The binder covers a mostly helical surface of a PadR family transcriptional regulator from Saccharomonospora viridis, along with a neighbouring strand and loop. Arginines and lysines lie here beside tyrosines and a patch of small residues. All structures and changes in binding described here come from computation, and none has been measured at the bench.

Target sequence: METSQLLKGVLDLAVLAVLRHEDGYGYDVVRRLRKAGLDEVGDASVYGTLRRLYKAGLLTTYVVASEEGPHRKYYSLNELGRARFVESAKTWRGFAATMERLLGEEL

Starting minibinder, 77 residues: RNGLTKEELRLAYDFLVKDYGVDESDLEGFDEDDEEASFELFRSSPLAREVLEYAYKEDFDELSPEEQEIVKVILGV

Computed backbone of the complex, before any changes:
């Protein structure tokens, strides 16, 4: 099973986790995910995830103008998004604990 | 199809920038009055192509009929 297949199941949670720490624009979120060790995450997958989370009502957006650069669309986690993060993190931790028991020990 | 109308080019730009959050600087050179150049920009921009491919693969059924057609025409599918 490829790492990219694993990411499909958890990318929503990973993006929520990044935004819970600090607001970000699309490429900023990509960069922070890769810095955290998700090197194989694709740019388009992150943009698509941000879009999906926004349409689900979990994010708000605002535009920051720059004198020197492009206007950037920032994403912010709203109260529903924070609740979704907490719920999803709990689900992940339960799943991870089950997988660790099934795998039996360290590899 | 091998191109988009001026209206379709505007919709494609808005689809990428406003819906998917592609940065305007990644689509520098877009001009809906230069239809051929703008169509080729969507096909040649690495980020635009990757987002359009993602939309086709993952979000296609959620798109409007116009967005579906634009995605297919740009990707050549």
């Amino acid at each position: 099973m490829e790492t990219s297949q694993l990411l499909k199941g958890v990318l929503d949670l990973a993006v929520l986790a990044v935004l819970r720490h600090e607001d970000g624009y699309g490429y900023d979120v990509v960069r922070r995910l890769r810095k955290a060790g998700l090197d194989e995450v694709g740019d388009a997958s992150v943009y698509g995830t941000l879009r999906r989370l926004y349409k689900a009502g979990l994010l708000t957006t605002y535009v920051v103008a720059s004198e020197e650069g492009p206007h950037r669309k920032y994403y912010s986690l709203n109260e529903l998004g924070r609740a979704r993060f907490v719920e999803s993190a709990k689900t992940w931790r339960g799943f991870a604990a089950t997988m660790e028991r099934l795998l039996g020990e360290e590899l | 199809r091998n191109g988009l109308t001026k209206e379709e080019l505007r919709l494609a730009y808005d689809f990428l920038v406003k819906d998917y959050g592609v940065d305007e600087s990644d689509l520098e050179g877009f001009d809906e009055d230069d239809e051929e150049a703008s169509f080729e920009l969507f096909r040649s921009s690495p980020l635009a192509r990757e987002v359009l491919e993602y939309a086709y693969k993952e979000d296609f059924d959620e798109l409007s009929p116009e967005e579906q057609e634009i995605v297919k025409v740009i990707l050549g599918v």

Mutations always refer to the binder. Each variant is made from, and compared with, the best design so far, called the parent sequence.

## Variant 1: D19Y, E58P

Binder Asp19, in helix 1, lies against target Arg51 and forms a salt bridge with it, while Glu58, in helix 3, grazes target Lys8. With D19Y and E58P, predicted affinity decreases sharply, and no reliable complex emerges. Either the lost charge pair or a proline disrupting the helix could be responsible.

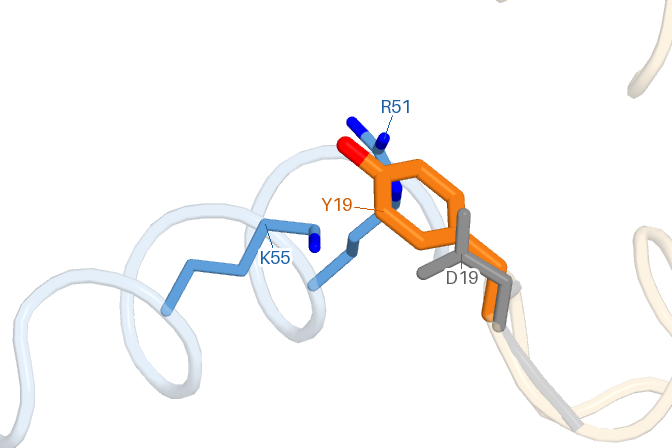
D19Y overlaid on the parent pose near target Arg51 and Lys55, with the old side chain gray, the new one orange and target residues blue. Dashes in these pictures mark polar contacts in a single prediction; the description keeps to bonds found in a majority of the models.

## Variant 2: K18Y, D19N, Y20E, E58D

The backbone of binder Lys18 hydrogen-bonds to target Lys73. Binder Asp19 and Tyr20 both meet target Arg51, Tyr20 also covers target Gly48, and Glu58 makes only marginal contact. The variant comes out far behind in the prediction, with no dependable placement. It may suffer from losing both a charge and a ring beside Arg51.

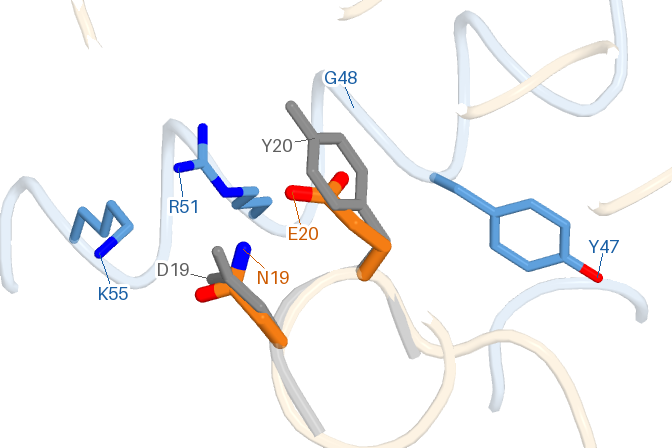
D19N and Y20E overlaid on the parent pose, with target Tyr47, Gly48, Arg51 and Lys55.

## Variant 3: S25T, Y54F, E58L, L63I

Binder Tyr54 rests on target Ala44, Ser45 and Gly48 and hydrogen-bonds to target Arg52. Ser25 touches target Pro70, while Glu58 and Leu63 skim target Lys8 and Arg51, respectively. The calculation strongly disfavors this set and leaves the binding mode uncertain. Phenylalanine lacks the hydrogen-bonding hydroxyl, one possible cause among four mutations.

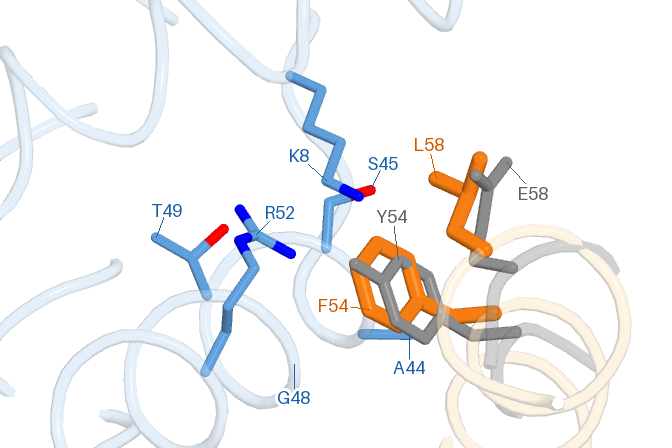
Y54F and E58L with nearby target residues, including Lys8, Ala44 and Arg52.

## Variant 4: D19Q, L47N, K57D, E58Y

Binder Asp19 pairs with target Arg51, and binder Leu47 leans on target Tyr47; binder Lys57 and Glu58 have little or no contact. Replacing all four is predicted to impair binding severely. The new contacts cannot be trusted, but giving up a salt bridge and a hydrophobic contact together is a plausible cost.

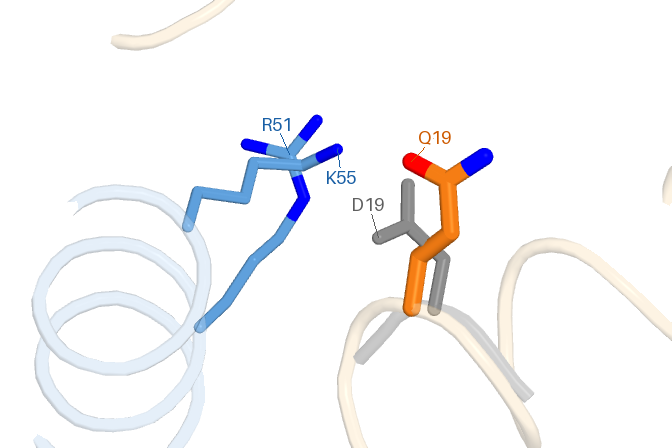
D19Q superimposed on the parent pose beside target Arg51 and Lys55.

## Variant 5: Y54E

Y54E alone replaces the tyrosine that covers target Ala44, Ser45 and Gly48 and hydrogen-bonds to target Arg52. Predicted affinity increases, and this variant becomes the parent sequence.

Binder Glu54 still touches Ala44 and now forms a salt bridge with Arg52, as does binder Asp59. Elsewhere, binder Ser25 no longer rests against target Pro70, and a like-charge approach between binder Glu50 and target Asp43 disappears. Better charge matching probably outweighs the lost ring packing.

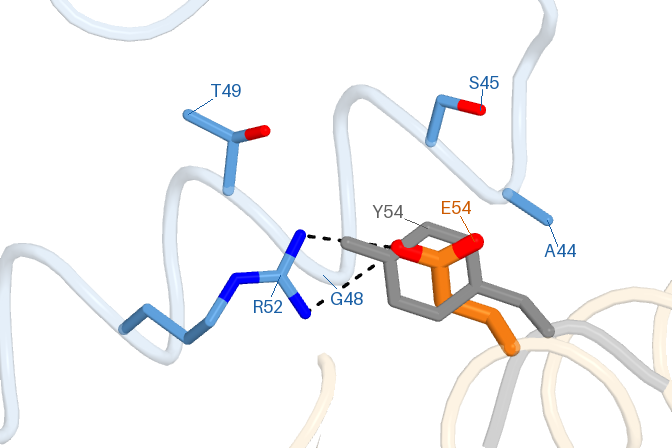
Y54E beside target Ala44, Ser45, Gly48, Thr49 and Arg52.

## Variant 6: D59M

Binder Asp59, in helix 3, now bridges target Arg51 and Arg52. D59M is predicted to be very harmful, and the binder has no convincing position on the target. As a single mutation, it points directly to Asp59, most likely because uncharged methionine cannot replace a carboxylate shared by two arginines.

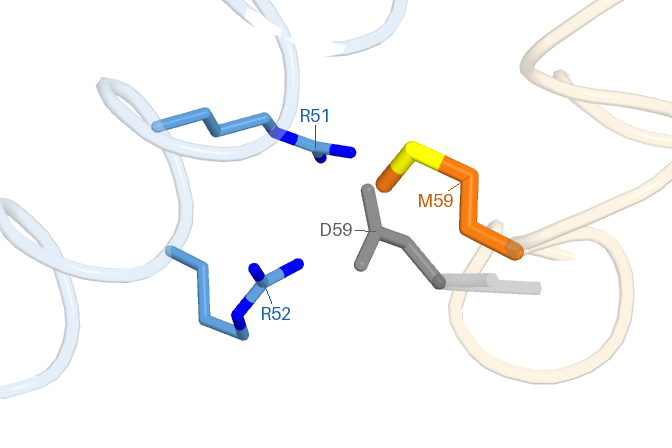
D59M with target Arg51 and Arg52.

## Variant 7: Y20H, E50D

Binder Tyr20 sits against target Gly48 and Arg51, whereas Glu50 only brushes target Ala44. Y20H with E50D falls far behind in the prediction, leaving the interface unresolved. Histidine may cover the space over the glycine less well than tyrosine, although the shorter acid at position 50 could contribute.

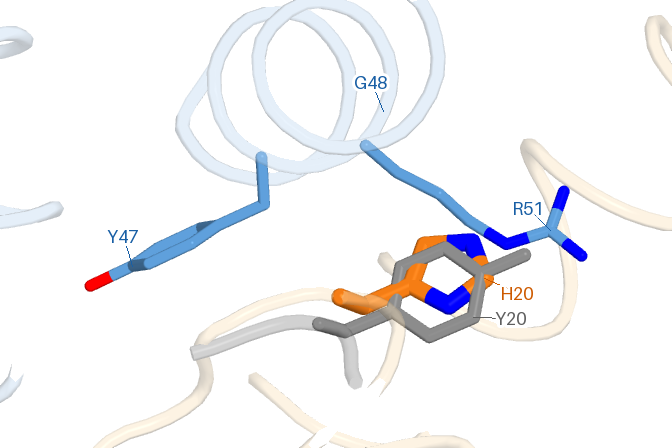
Y20H next to target Tyr47, Gly48 and Arg51.

## Variant 8: F15L, E32P

Neither Phe15, in the binder's first helix, nor Glu32, in one of its loops, has a steady contact with the target. F15L and E32P are favored by the calculation, and both enter the parent sequence. The new residues also stay off the interface, so contacts do not explain the gain. Altered internal packing or a stiffer loop is conceivable.

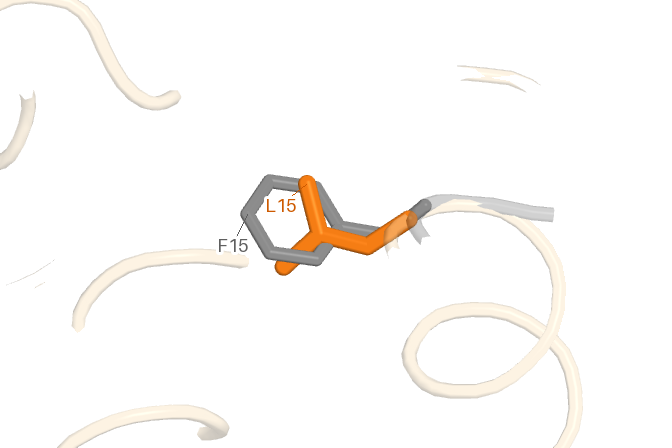
F15L, with no target residue close enough to be drawn.

## Variant 9: Y20K, E58R

Positive side chains replace binder Tyr20, which covers target Gly48 and Arg51, and binder Glu58, which in this parent lies against target Arg52. Predicted affinity decreases steeply, and no credible arrangement is found. Repulsion from the arginines probably compounds the loss of the ring.

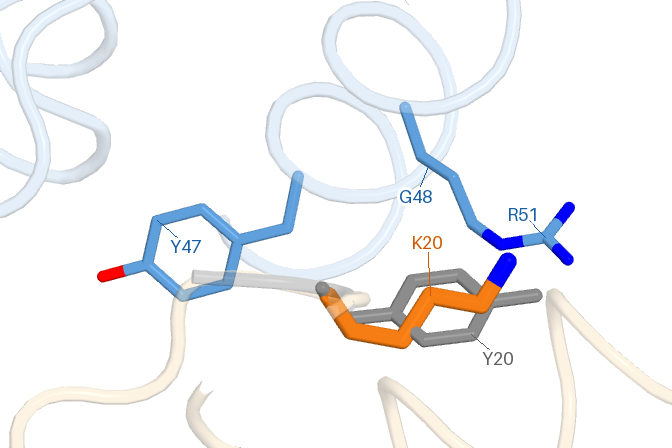
Y20K laid onto the parent pose, with target Tyr47, Gly48 and Arg51.

## Variant 10: G3K, E62D

Binder Gly3 is a loop residue without a lasting target contact, and Glu62, in helix 3, just reaches target Arg51. G3K and E62D are predicted to be harmless, with no clear benefit, and the parent sequence stays as it is. Binder Lys3 finds no partner, while Asp62 forms a salt bridge with Arg51. An added charge pair evidently does not guarantee a better prediction.

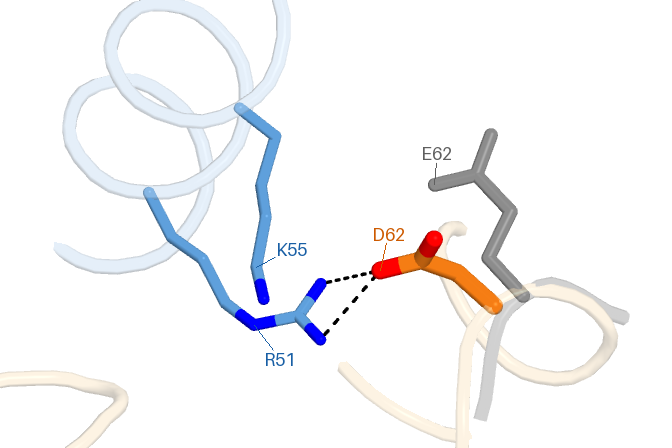
E62D near target Arg51 and Lys55.

## Variant 11: D19S, L47A

These mutations shorten binder Asp19, currently paired with target Arg51 and Lys55, and binder Leu47, which contacts target Tyr47. The pair is heavily disfavored by the calculation, and the docking becomes unreliable. Serine has no charge and alanine offers little hydrophobic surface, so either loss could account for the result.

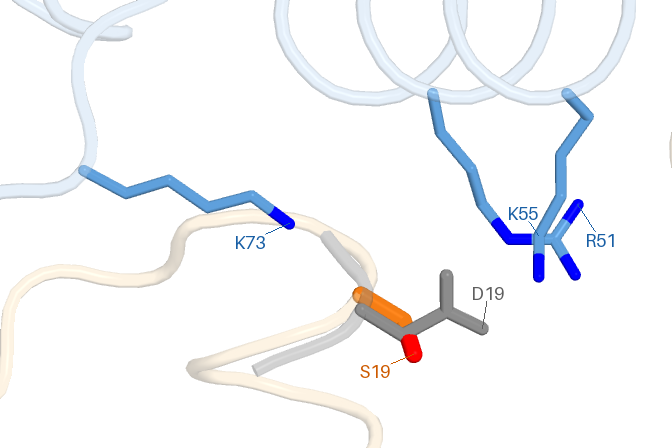
D19S overlaid on the parent pose, with target Arg51, Lys55 and Lys73.

## Variant 12: D19Y, Y20K, E54A, D59W

Binder Asp19, Tyr20 and Asp59 all contact target Arg51, and binder Glu54 joins Asp59 at target Arg52. Changing all four is predicted to impair binding greatly, with no well-defined complex. Removing three acids and adding a lysine presumably ruins the charge match with this basic surface.

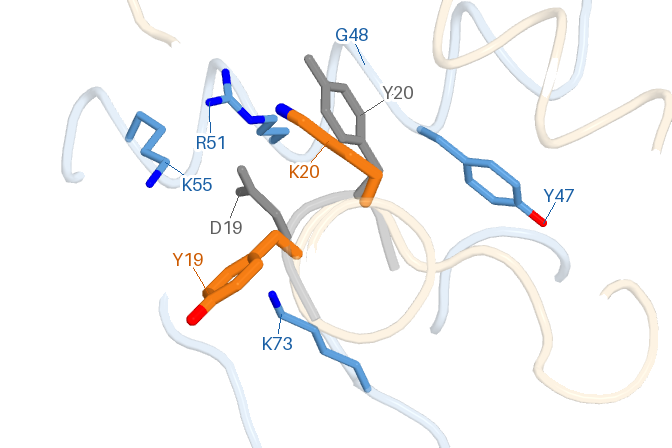
D19Y and Y20K on the parent pose, among target Tyr47, Gly48, Arg51, Lys55 and Lys73.

## Variant 13: E54H, E58G

Binder Glu54 touches target Ala44 and forms a salt bridge with target Arg52, which binder Glu58 also contacts. E54H with E58G brings a large decrease in predicted affinity, and the binder's position becomes doubtful. Arg52 loses two acidic neighbours, and glycine may also loosen the binder's third helix.

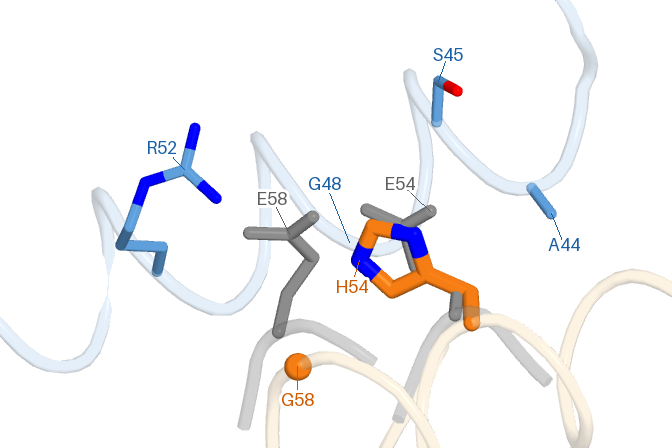
E54H and E58G with target Ala44, Ser45, Gly48 and Arg52.

## Variant 14: D19R, Y20F, D23E, E54L

Binder Asp19, Asp23 and Glu54 pair with target Arg51, Arg72 and Arg52, respectively, and binder Tyr20 covers target Gly48. The combination is predicted to be highly harmful and yields no trustworthy contacts. The charge reversal at 19 and the lost acid at 54 are the likeliest causes; the milder Y20F and D23E cannot be judged separately.

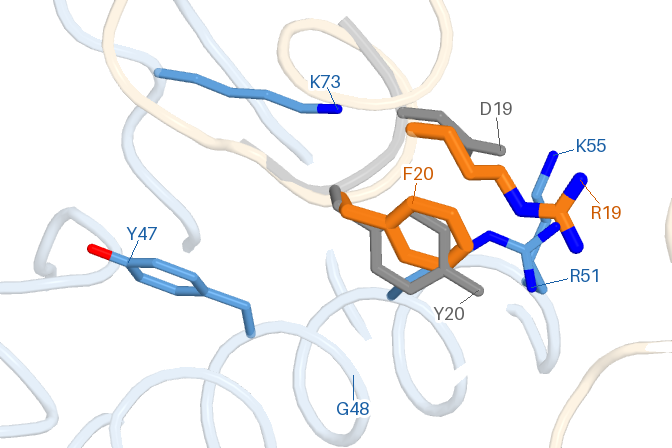
D19R and Y20F superimposed on the parent pose, near target Tyr47, Gly48, Arg51, Lys55 and Lys73.

## Variant 15: S25D, D26V, E35P, E62D

Binder Ser25 and Glu62 make glancing contact with target Pro70 and Arg51, respectively. Binder Asp26, in a loop, and Glu35, in helix 2, have no steady target partners. This variant comes out ahead in the prediction, and all four mutations pass into the parent sequence.

Binder Asp25 settles against Pro70 and Asp62 forms a salt bridge with Arg51, while Glu58 eases away from target Arg52. Binder Val26 and Pro35 remain off the interface. Since E62D brings no clear gain alongside G3K, the other mutations probably contribute, but none is isolated.

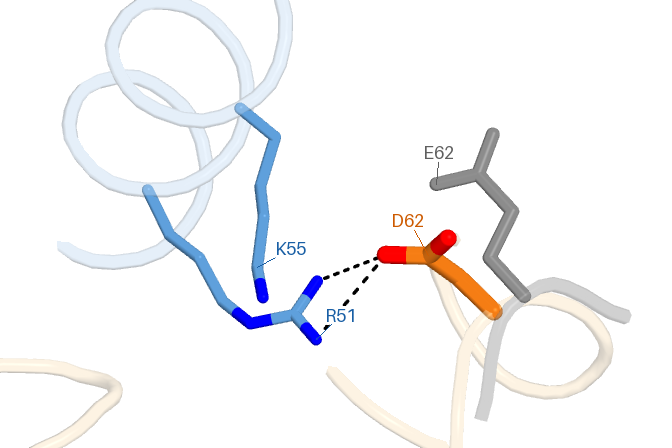
E62D alongside target Arg51 and Lys55.

## Variant 16: E58T, D62F

Binder Glu58 now only skims target Lys8 and Arg52, while Asp62 pairs with target Arg51. E58T and D62F are strongly disfavored by the calculation. Binder Thr58 lies against Arg52 and Asp23 gains packing on target Arg72, but Phe62 hardly reaches Arg51. The added packing apparently fails to offset the loss of two acids, and the bulky ring may fit poorly.

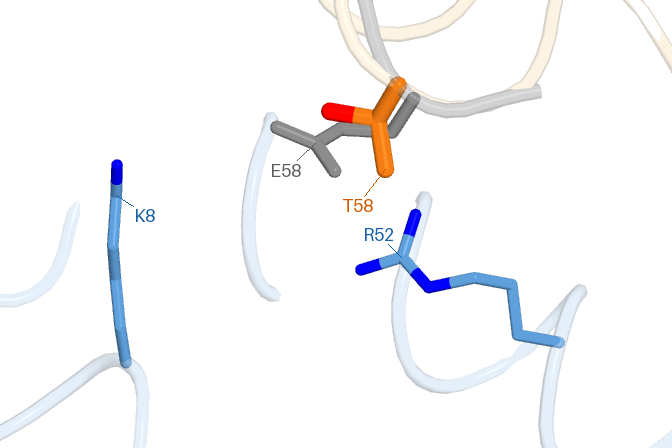
E58T with target Lys8 and Arg52.

## Variant 17: D25S, D62A

D25S restores serine where the binder meets target Pro70, and D62A removes an acid paired with target Arg51. The variant comes out behind in the prediction, though less drastically than the previous one. Neither new residue holds a steady target contact, which probably costs more than binder Glu58 recovers by returning to target Arg52.

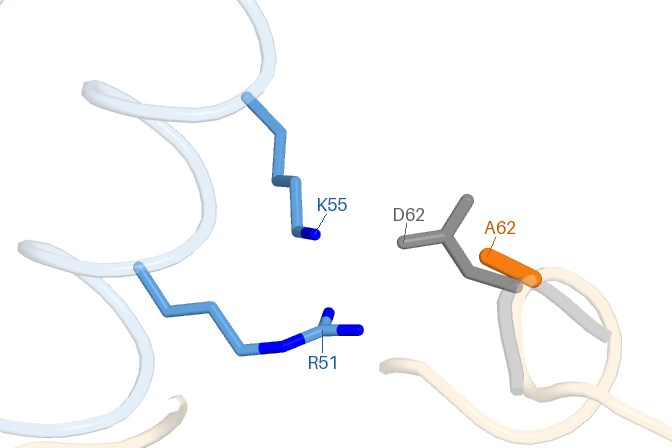
D62A near target Arg51 and Lys55.

## Variant 18: V22P, D23P, D59N, D62N

In the binder loop, Val22 touches target Tyr47 and Asp23 pairs with target Arg72. Binder Asp59 and Asp62 both engage target Arg51, and Asp59 also holds target Arg52. These mutations are predicted to impair binding severely, leaving no reliable placement. Asparagine keeps roughly the shape of aspartate without its charge, which suggests an electrostatic loss, but consecutive prolines could also distort the loop.

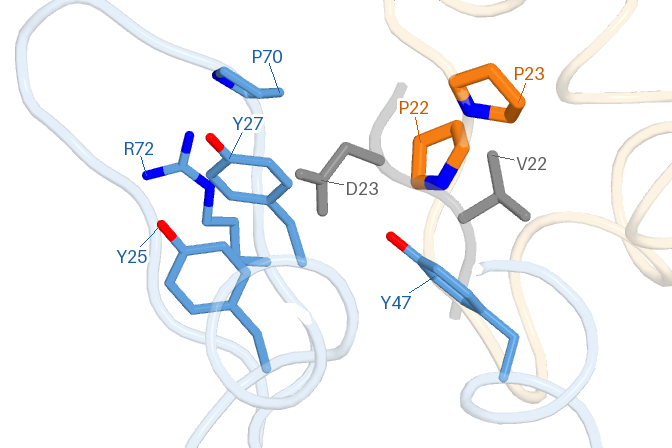
V22P and D23P laid onto the parent pose, with target Tyr25, Tyr27, Tyr47, Pro70 and Arg72.

## What the target wants

The best design is variant 15, which carries F15L, S25D, D26V, E32P, E35P, Y54E and E62D. It comes out far ahead of the starting design in the prediction, with a confidently modelled interface.

Final sequence: RNGLTKEELRLAYDLLVKDYGVDEDVLEGFDPDDPEASFELFRSSPLAREVLEEAYKEDFDDLSPEEQEIVKVILGV

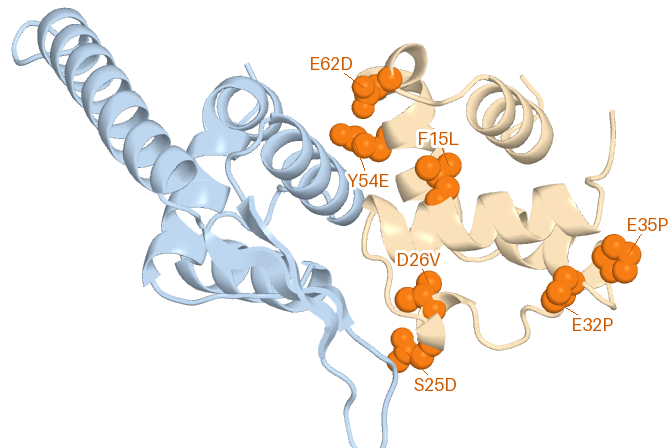
The final complex, with the target pale blue, the binder pale orange and side chains that differ from the start as orange spheres.

The predictions favor a binder that surrounds target Arg51 and Arg52 with acids. The firmest evidence comes from single mutations: glutamate is preferred to tyrosine at binder position 54, and aspartate is much preferred to methionine at 59, where it reaches both arginines. Binder Asp19 and Asp62 complete the group around Arg51, and Asp23 pairs with target Arg72, although these three are only ever changed in combination with others.

Beside the charges, the favored design keeps an aromatic Tyr20 over target Gly48 and Arg51, and the aliphatic Val22, Leu47 and Val51 around target Tyr47, with Val51 also on target Ala44. The backbone of binder Lys18 and Asp19 hydrogen-bonds to target Lys73, and binder Glu24 and Asp25 rest against target Pro70. Mutations away from the interface can also help, as F15L and E32P do together.

The predictions argue against neutralizing the interface acids, placing lysine or arginine opposite the target's basic patch, or trading Tyr20 and Leu47 for smaller or charged side chains. Prolines are accommodated at binder positions 32 and 35, off the interface, whereas the variants that put them in the contacting loop or in helix 3 are strongly disfavored.